# Design review of an antibody Fv against aminoglycoside N(6')-acetyltransferase type 1

Target, from Bacillota: MRQADIRDLGKVTQLAHLLWNETPYVNLMEEMERLLRGQTEVVFLAFIGEYPIGFAQCALRYDYVEGTSGLGNVGYLEGIYVRENYRNRGVARALVEYCEDWARSNGCTEFASDCEITNIDSYNFHLNLGFQEANRIICFVKKL

Starting Fv: VH: QVQLQESGPGLVAPSQSLSITCTVSGFSLTSYDINWVRQPPGKGLEWLGMIAKSGKTFYNSALKSRLSISKDNSKSQVFLKMNSLHTDDTARYYCARTYKYDQVYWGQGTTLTVSS VL: DIVLTQSPASLSASVGETVTITCRASGNIYNSVAWYQQKQGKSPQLLVYYANNLADGVPSRFSGSGSGTQYSLKINSLQPEDFGSYYCQHRYQYPNTFGGGTKLEIK

Co-folded model of the target and the binder:
Amino acid sequence: MRQADIRDLGKVTQLAHLLWNETPYVNLMEEMERLLRGQTEVVFLAFIGEYPIGFAQCALRYDYVEGTSGLGNVGYLEGIYVRENYRNRGVARALVEYCEDWARSNGCTEFASDCEITNIDSYNFHLNLGFQEANRIICFVKKL
Amino acid sequence: QVQLQESGPGLVAPSQSLSITCTVSGFSLTSYDINWVRQPPGKGLEWLGMIAKSGKTFYNSALKSRLSISKDNSKSQVFLKMNSLHTDDTARYYCARTYKYDQVYWGQGTTLTVSS
Amino acid sequence: DIVLTQSPASLSASVGETVTITCRASGNIYNSVAWYQQKQGKSPQLLVYYANNLADGVPSRFSGSGSGTQYSLKINSLQPEDFGSYYCQHRYQYPNTFGGGTKLEIK
């Protein structure tokens, strides 16, 4: 496990595209480059040898995060992915623990995340890591 | 284009109540937090409070007993209300949209004078 | 509440000089500090966020630094358009208080 830097842009974008596969690869690479050059977000990579098997993206949030106290910085898990063949081996938990440590070092007293309501696996993953459900949203759209 | 515009009564007598409206366009109040800031003439900026996208509010500790922030998402309006006005509440009042650390959009501000 | 003490309260400098404005917090704010410029009669404008990141469109002669309870805004090679007031604000916790401000006058 280690923190990614700009030299890891290719590895980070590859893994991120497995998670966000409907985002055009070029657009995702641009977003990843921007966050790797910044200081308010971090990516951690998991490896087997030199082969990247998973990542987690974490950010500091200034905007209000539902369920938080407002009495410190909030860390936010933006995304996490582990290659299918390496799941259920504690890799995702370890990645989240690295994100939590980074968040604590930046003054975070709370750590938050979200998932789609239909994504049962992600929901249970968050509960198993000690998150508590804070809110649900219902989105509406109307054609004109 | 993101825009915020404050409107208010301009002049109010002491002990009365203030209501200032922030009207926004170019974005949804369900997606962004709105902060209120005031600046007395010739003085510095004072954070008054905020209303989150969810409707959660936080207030300036010294003013919280007199201050209320609310919004109407469907009208794209945020309301700042303050009771028991004093002459010290004379200031320019701003609303601002904040998102993450790096995005802040300010309104032009509206002046409130509290005078007999 | 966290109190920000900003110094100096006013400052005069010539074009081309380098100036530094400081902001001291009453408790650790973990780099959650922003710097704003306000020209007379205008709304504040974001210069620096999270201690040392320049906002979009801000000239590179501006820089932010610091950690813990001590933060600074530096303006290298001062230009005539840099005249105005400067404020720090923390965003570590609510309330998000401002410093008292620094008025920068060009000689």

Nothing was assayed; all structures and effects on binding are model predictions. Binder residues are marked HC (heavy chain) or LC (light chain) and numbered sequentially along each chain, and unmarked residues belong to the target.

The starting Fv sat on a site made mostly of loops. HC Ala52, HC Lys56 and HC Phe58 gathered around Tyr64, whose backbone hydrogen-bonded to HC Asp33 and HC Lys53, while HC Tyr101 and LC Arg91 lay against Tyr62. The light chain also covered Gly70 through Asn73, the helix end at Asn106 and Gly107, and a patch formed by Gln39, Thr40 and Leu60. Each variant was built on and compared with the incumbent, the best design up to that point.

1. LC S32E replaced a serine that hydrogen-bonded to the strand residue Asn73. Per the model, it probably boosted affinity for the target, and it became the incumbent. The glutamate kept the hydrogen bond and also packed against Asn73, suggesting that its extra length gave a closer fit. Nearby, the hydrogen bond to Gln39 passed from LC Asn52 to LC Asn53.

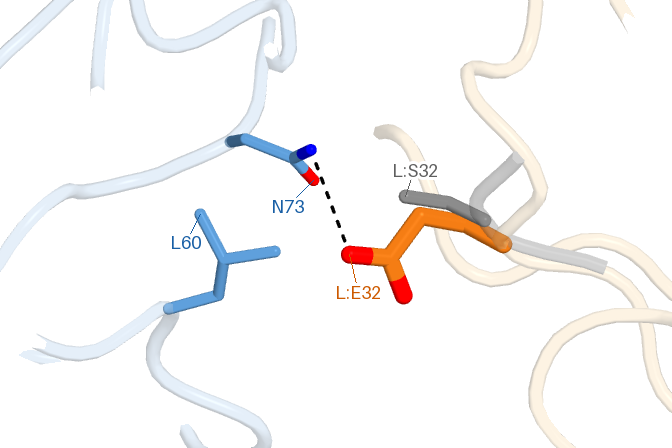
LC S32E beside Leu60 and Asn73, with the old side chain gray, the new one orange and target residues blue. The close-ups each come from a single predicted structure, whose polar contacts are dashed; only those that persist from model to model count as bonds in the text.

2. HC Y99G/LC Y30L replaced two tyrosines, the first resting on Tyr62 and the second on Asn106 and Gly107. The pair probably impaired binding severely in the prediction. No reliable pose emerged. Losing two rings may have weakened both patches, and glycine may have loosened CDR-H3, but their shares could not be separated.

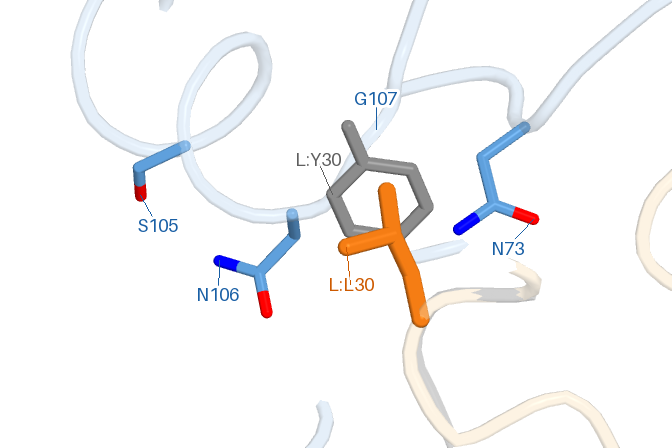
LC Y30L near Asn73, Asn106 and Gly107, overlaid on the incumbent's pose.

3. LC Y30D/Y92T changed the tyrosines flanking Gly107. LC Tyr30 also touched Asn106, while LC Tyr92 packed on Gly72, Asn73 and Gly107 and hydrogen-bonded to the Gly107 backbone. The replacements rendered the binder far less potent in predicted binding. The model could not place it with confidence. Glycines leave backbone exposed for flat rings to cover, which short polar side chains presumably could not do.

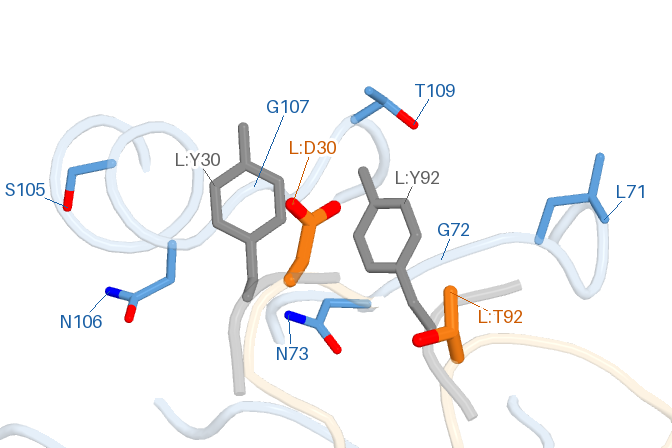
LC Y30D/Y92T with Gly72, Asn73, Asn106 and Gly107.

4. HC D33Y/K100M replaced an aspartate hydrogen-bonded to the Tyr64 backbone and a lysine lying against Tyr62. The combination appeared to impair modelled binding greatly. It gave no dependable complex. A bulky ring may not have fitted where the aspartate met the backbone, and methionine removed a charge, so either could have been responsible.

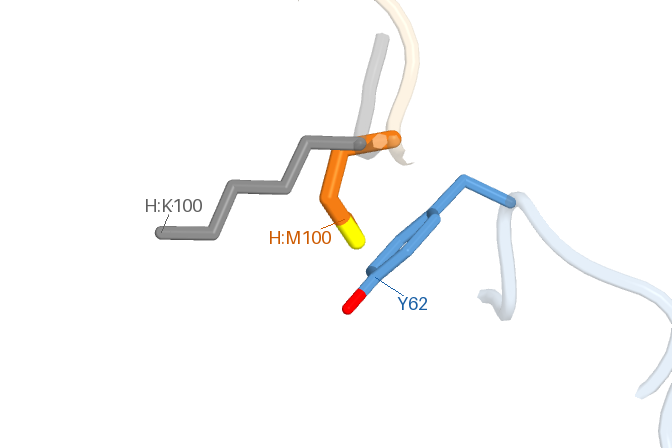
HC K100M next to Tyr62, superimposed on the incumbent's pose.

5. HC K56D reversed the charge of a lysine that packed on Tyr64. Seemingly, this variant's predicted affinity was much lower than the incumbent's. The Fv adopted a different pose, with the aspartate against Ile48. A short acid probably could not cover Tyr64 as the lysine had, and may have been repelled by nearby Glu66.

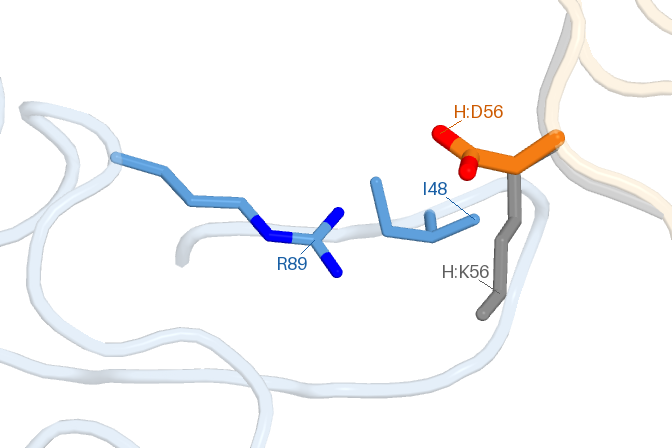
HC K56D near Ile48 and Arg89, with the incumbent laid onto the variant's pose.

6. HC K56H put histidine in place of the same lysine on Tyr64. Per the model, it probably lowered affinity sharply. The pose was left unresolved. Since a largely neutral ring also fared badly, repulsion alone could not explain both results; the position more likely needed lysine's flexible reach, its positive charge, or both.

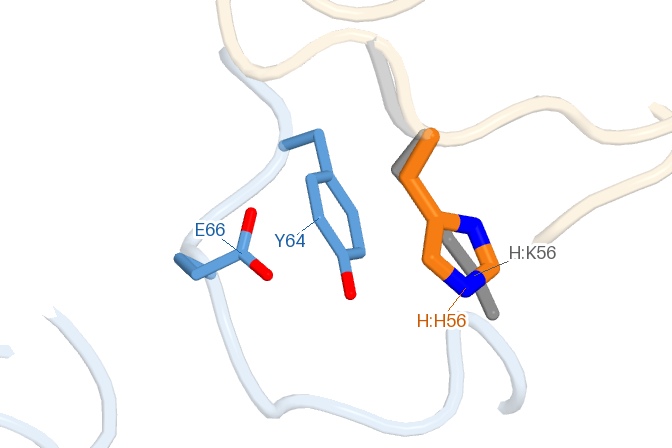
HC K56H beside Tyr64 and Glu66, shown in the incumbent's pose.

7. HC K100R/LC Y92D exchanged the lysine on Tyr62 and the tyrosine spanning Gly72, Asn73 and Gly107. Together they probably did great harm to computed binding. No convincing arrangement was found. Aspartate lacked the ring and the reach to the Gly107 backbone, a plausible cause, although the arginine could not be cleared despite keeping the charge.

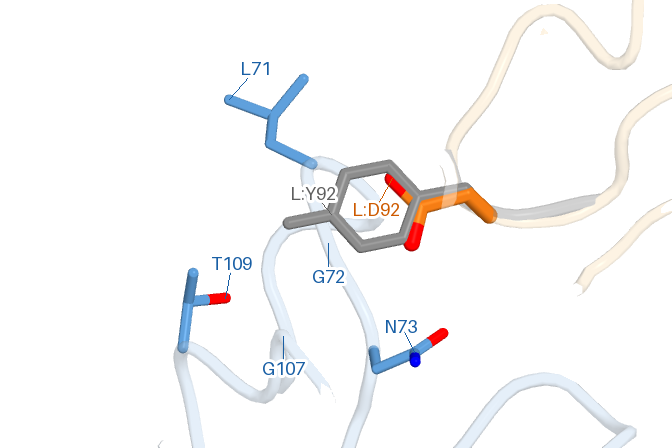
LC Y92D among Gly72, Asn73 and Gly107, overlaid on the incumbent's pose.

8. LC Y30N/E32S replaced the tyrosine on Asn106 and Gly107 and returned the glutamate on Asn73 to serine. This rendered the binder much less potent at binding, as modelled. LC Asn30 touched Gly107 and made a backbone hydrogen bond with Asn73, but LC Ser32 only grazed Asn73. Light-chain contacts with Gln39 disappeared, as did that of HC Phe58 with Ser69. New contacts, including a salt bridge from HC Lys100 to Glu41, evidently did not compensate. Both smaller side chains may have contributed.

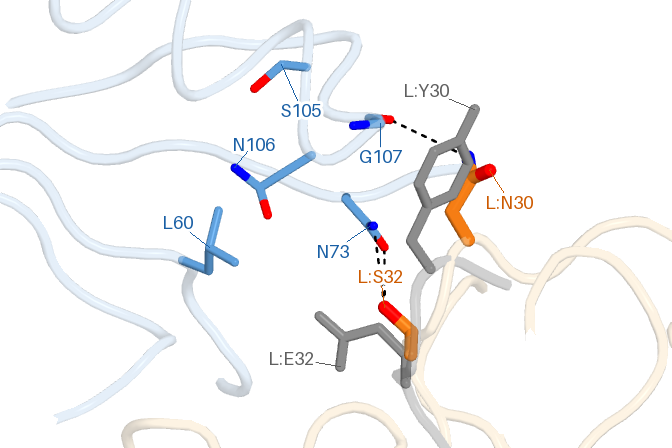
LC Y30N/E32S with Leu60, Asn73, Asn106 and Gly107.

9. LC Y92W enlarged the ring that lay on Gly72, Asn73 and Gly107 and hydrogen-bonded to the Gly107 backbone. In the model, it appeared to impair binding drastically. The Fv had no trustworthy placement. This single replacement suggested that aromatic character was not enough: tryptophan, like threonine and aspartate, lacked tyrosine's shape and distal hydroxyl.

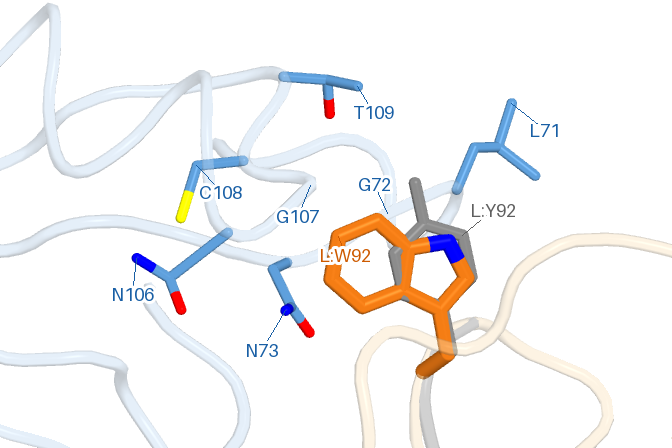
LC Y92W near Gly72, Asn73, Gly107 and Thr109, superimposed on the incumbent's pose.

10. HC Q103E/LC N96R changed two CDR3 residues, neither in steady contact with the target. Seemingly, the variant's computed affinity was higher than the incumbent's, and both replacements were carried forward. LC Arg96 hydrogen-bonded to the Tyr62 backbone and HC Met50 joined the packing on Tyr64, while HC Glu103 still made no lasting contact. Arginine's reach offered a plausible explanation, but neither replacement was tested alone.

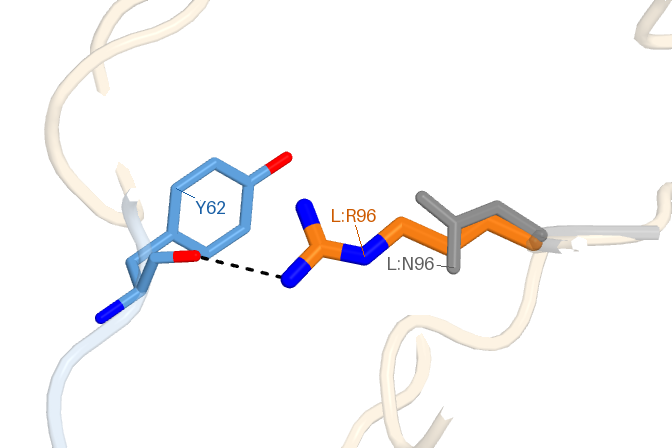
LC N96R beside Tyr62.

11. LC Y50G removed the side chain that lay across Gln39, Thr40 and Leu60. Per the model, it probably lowered affinity by a wide margin. No credible pose remained. The ring had bridged two loop residues and a hydrophobic strand residue, and glycine presumably left that surface uncovered.

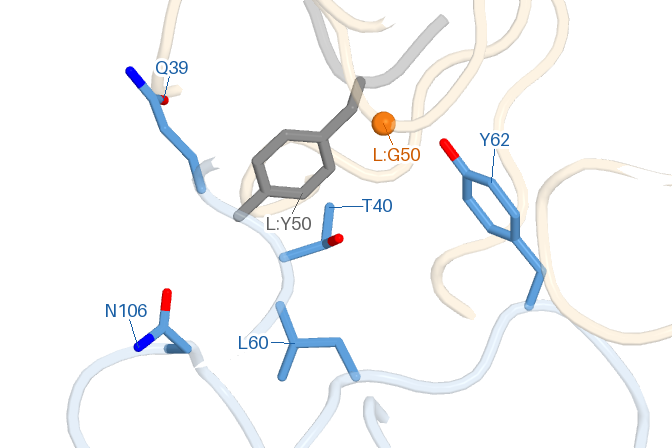
LC Y50G with Gln39, Thr40, Leu60, Tyr62 and Asn106.

12. LC Y30L, now on its own, replaced the tyrosine on Asn106 and Gly107. It probably impaired predicted binding heavily. The model again settled on no pose, so this replacement could have been enough to account for variant 2. Branched leucine apparently could not stand in for a flat ring at this helix end, consistent with the variants carrying aspartate or asparagine here.

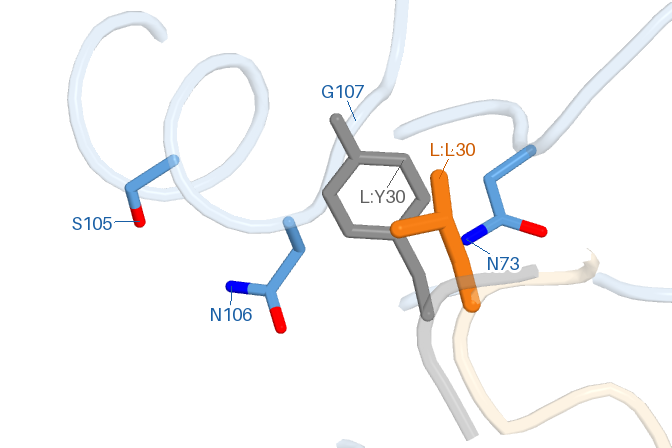
LC Y30L near Asn73, Ser105, Asn106 and Gly107.

13. HC Y99A/LC R91K replaced a tyrosine that by now only brushed Tyr62 and Asp63, and an arginine that both packed on and hydrogen-bonded to Tyr62. The pair rendered the binder far less potent in predicted binding. Its position on the target was uncertain. Lysine kept the charge but lost the flat guanidinium group, while alanine may have removed support within CDR-H3. Neither effect was isolated.

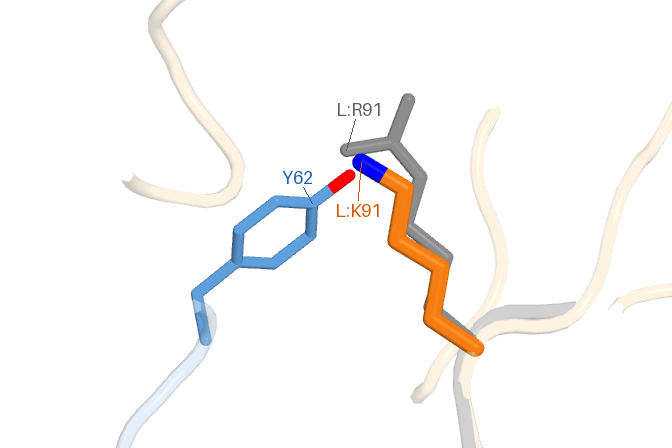
LC R91K next to Tyr62, shown in the incumbent's pose.

14. HC A52F enlarged an alanine that packed on Tyr64. It appeared to impair computed binding markedly. No well-defined complex formed. With neighbouring side chains already surrounding Tyr64, there was probably room for a methyl group but not a phenyl ring.

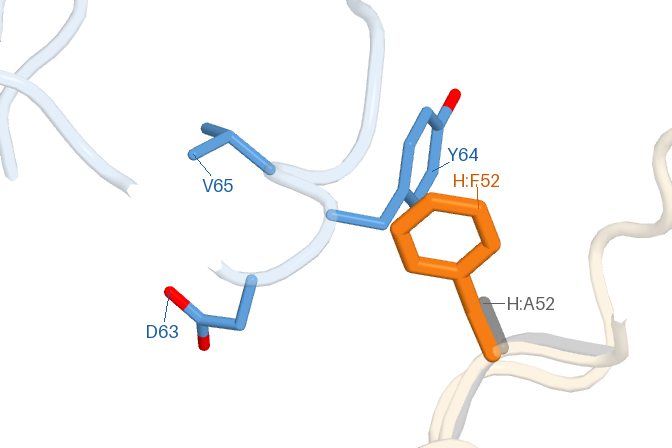
HC A52F beside Asp63, Tyr64 and Val65, overlaid on the incumbent's pose.

The best design overall was variant 10, carrying LC S32E/N96R and HC Q103E. It was predicted to bind far better than the starting Fv, though its interface was modelled with only moderate confidence.

Final Fv: VH: QVQLQESGPGLVAPSQSLSITCTVSGFSLTSYDINWVRQPPGKGLEWLGMIAKSGKTFYNSALKSRLSISKDNSKSQVFLKMNSLHTDDTARYYCARTYKYDEVYWGQGTTLTVSS VL: DIVLTQSPASLSASVGETVTITCRASGNIYNEVAWYQQKQGKSPQLLVYYANNLADGVPSRFSGSGSGTQYSLKINSLQPEDFGSYYCQHRYQYPRTFGGGTKLEIK

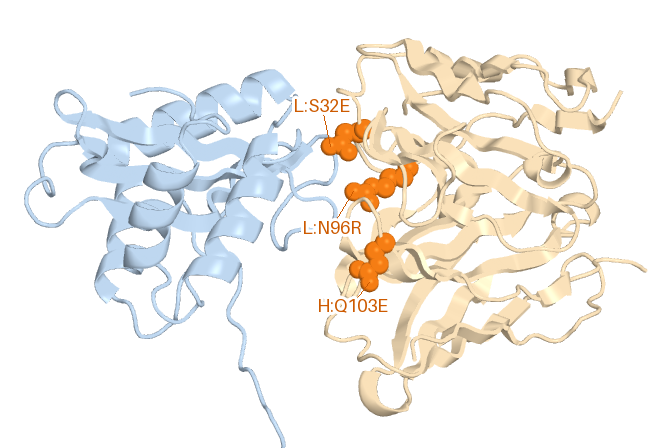
The final complex, with the target pale blue, the binder pale orange and the side chains that differ from the start as orange spheres.

The predictions favored a binder that enclosed the target's Tyr62 and Tyr64. Around Tyr64, that meant a small residue at HC 52 and a long, positive lysine at HC 56, accompanied by HC Met50, HC Phe58 and the backbone hydrogen bond from HC Asp33. At Tyr62, the best design used arginines at LC 91 and LC 96, although the evidence for these and for HC Asp33 came only from paired replacements.

On the light-chain side, the model favored three tyrosines: LC 30 on Asn106 and Gly107, LC 50 across Gln39, Thr40 and Leu60, and LC 92 over Gly72, Asn73 and Gly107. It also preferred glutamate to serine at LC 32, facing Asn73. The changes it disfavored were shrinking those tyrosines, substituting tryptophan at LC 92, adding bulk at HC 52, and placing aspartate or histidine at HC 56. Both predicted gains came from variants that left the aromatic contacts intact and extended a short polar side chain toward the target.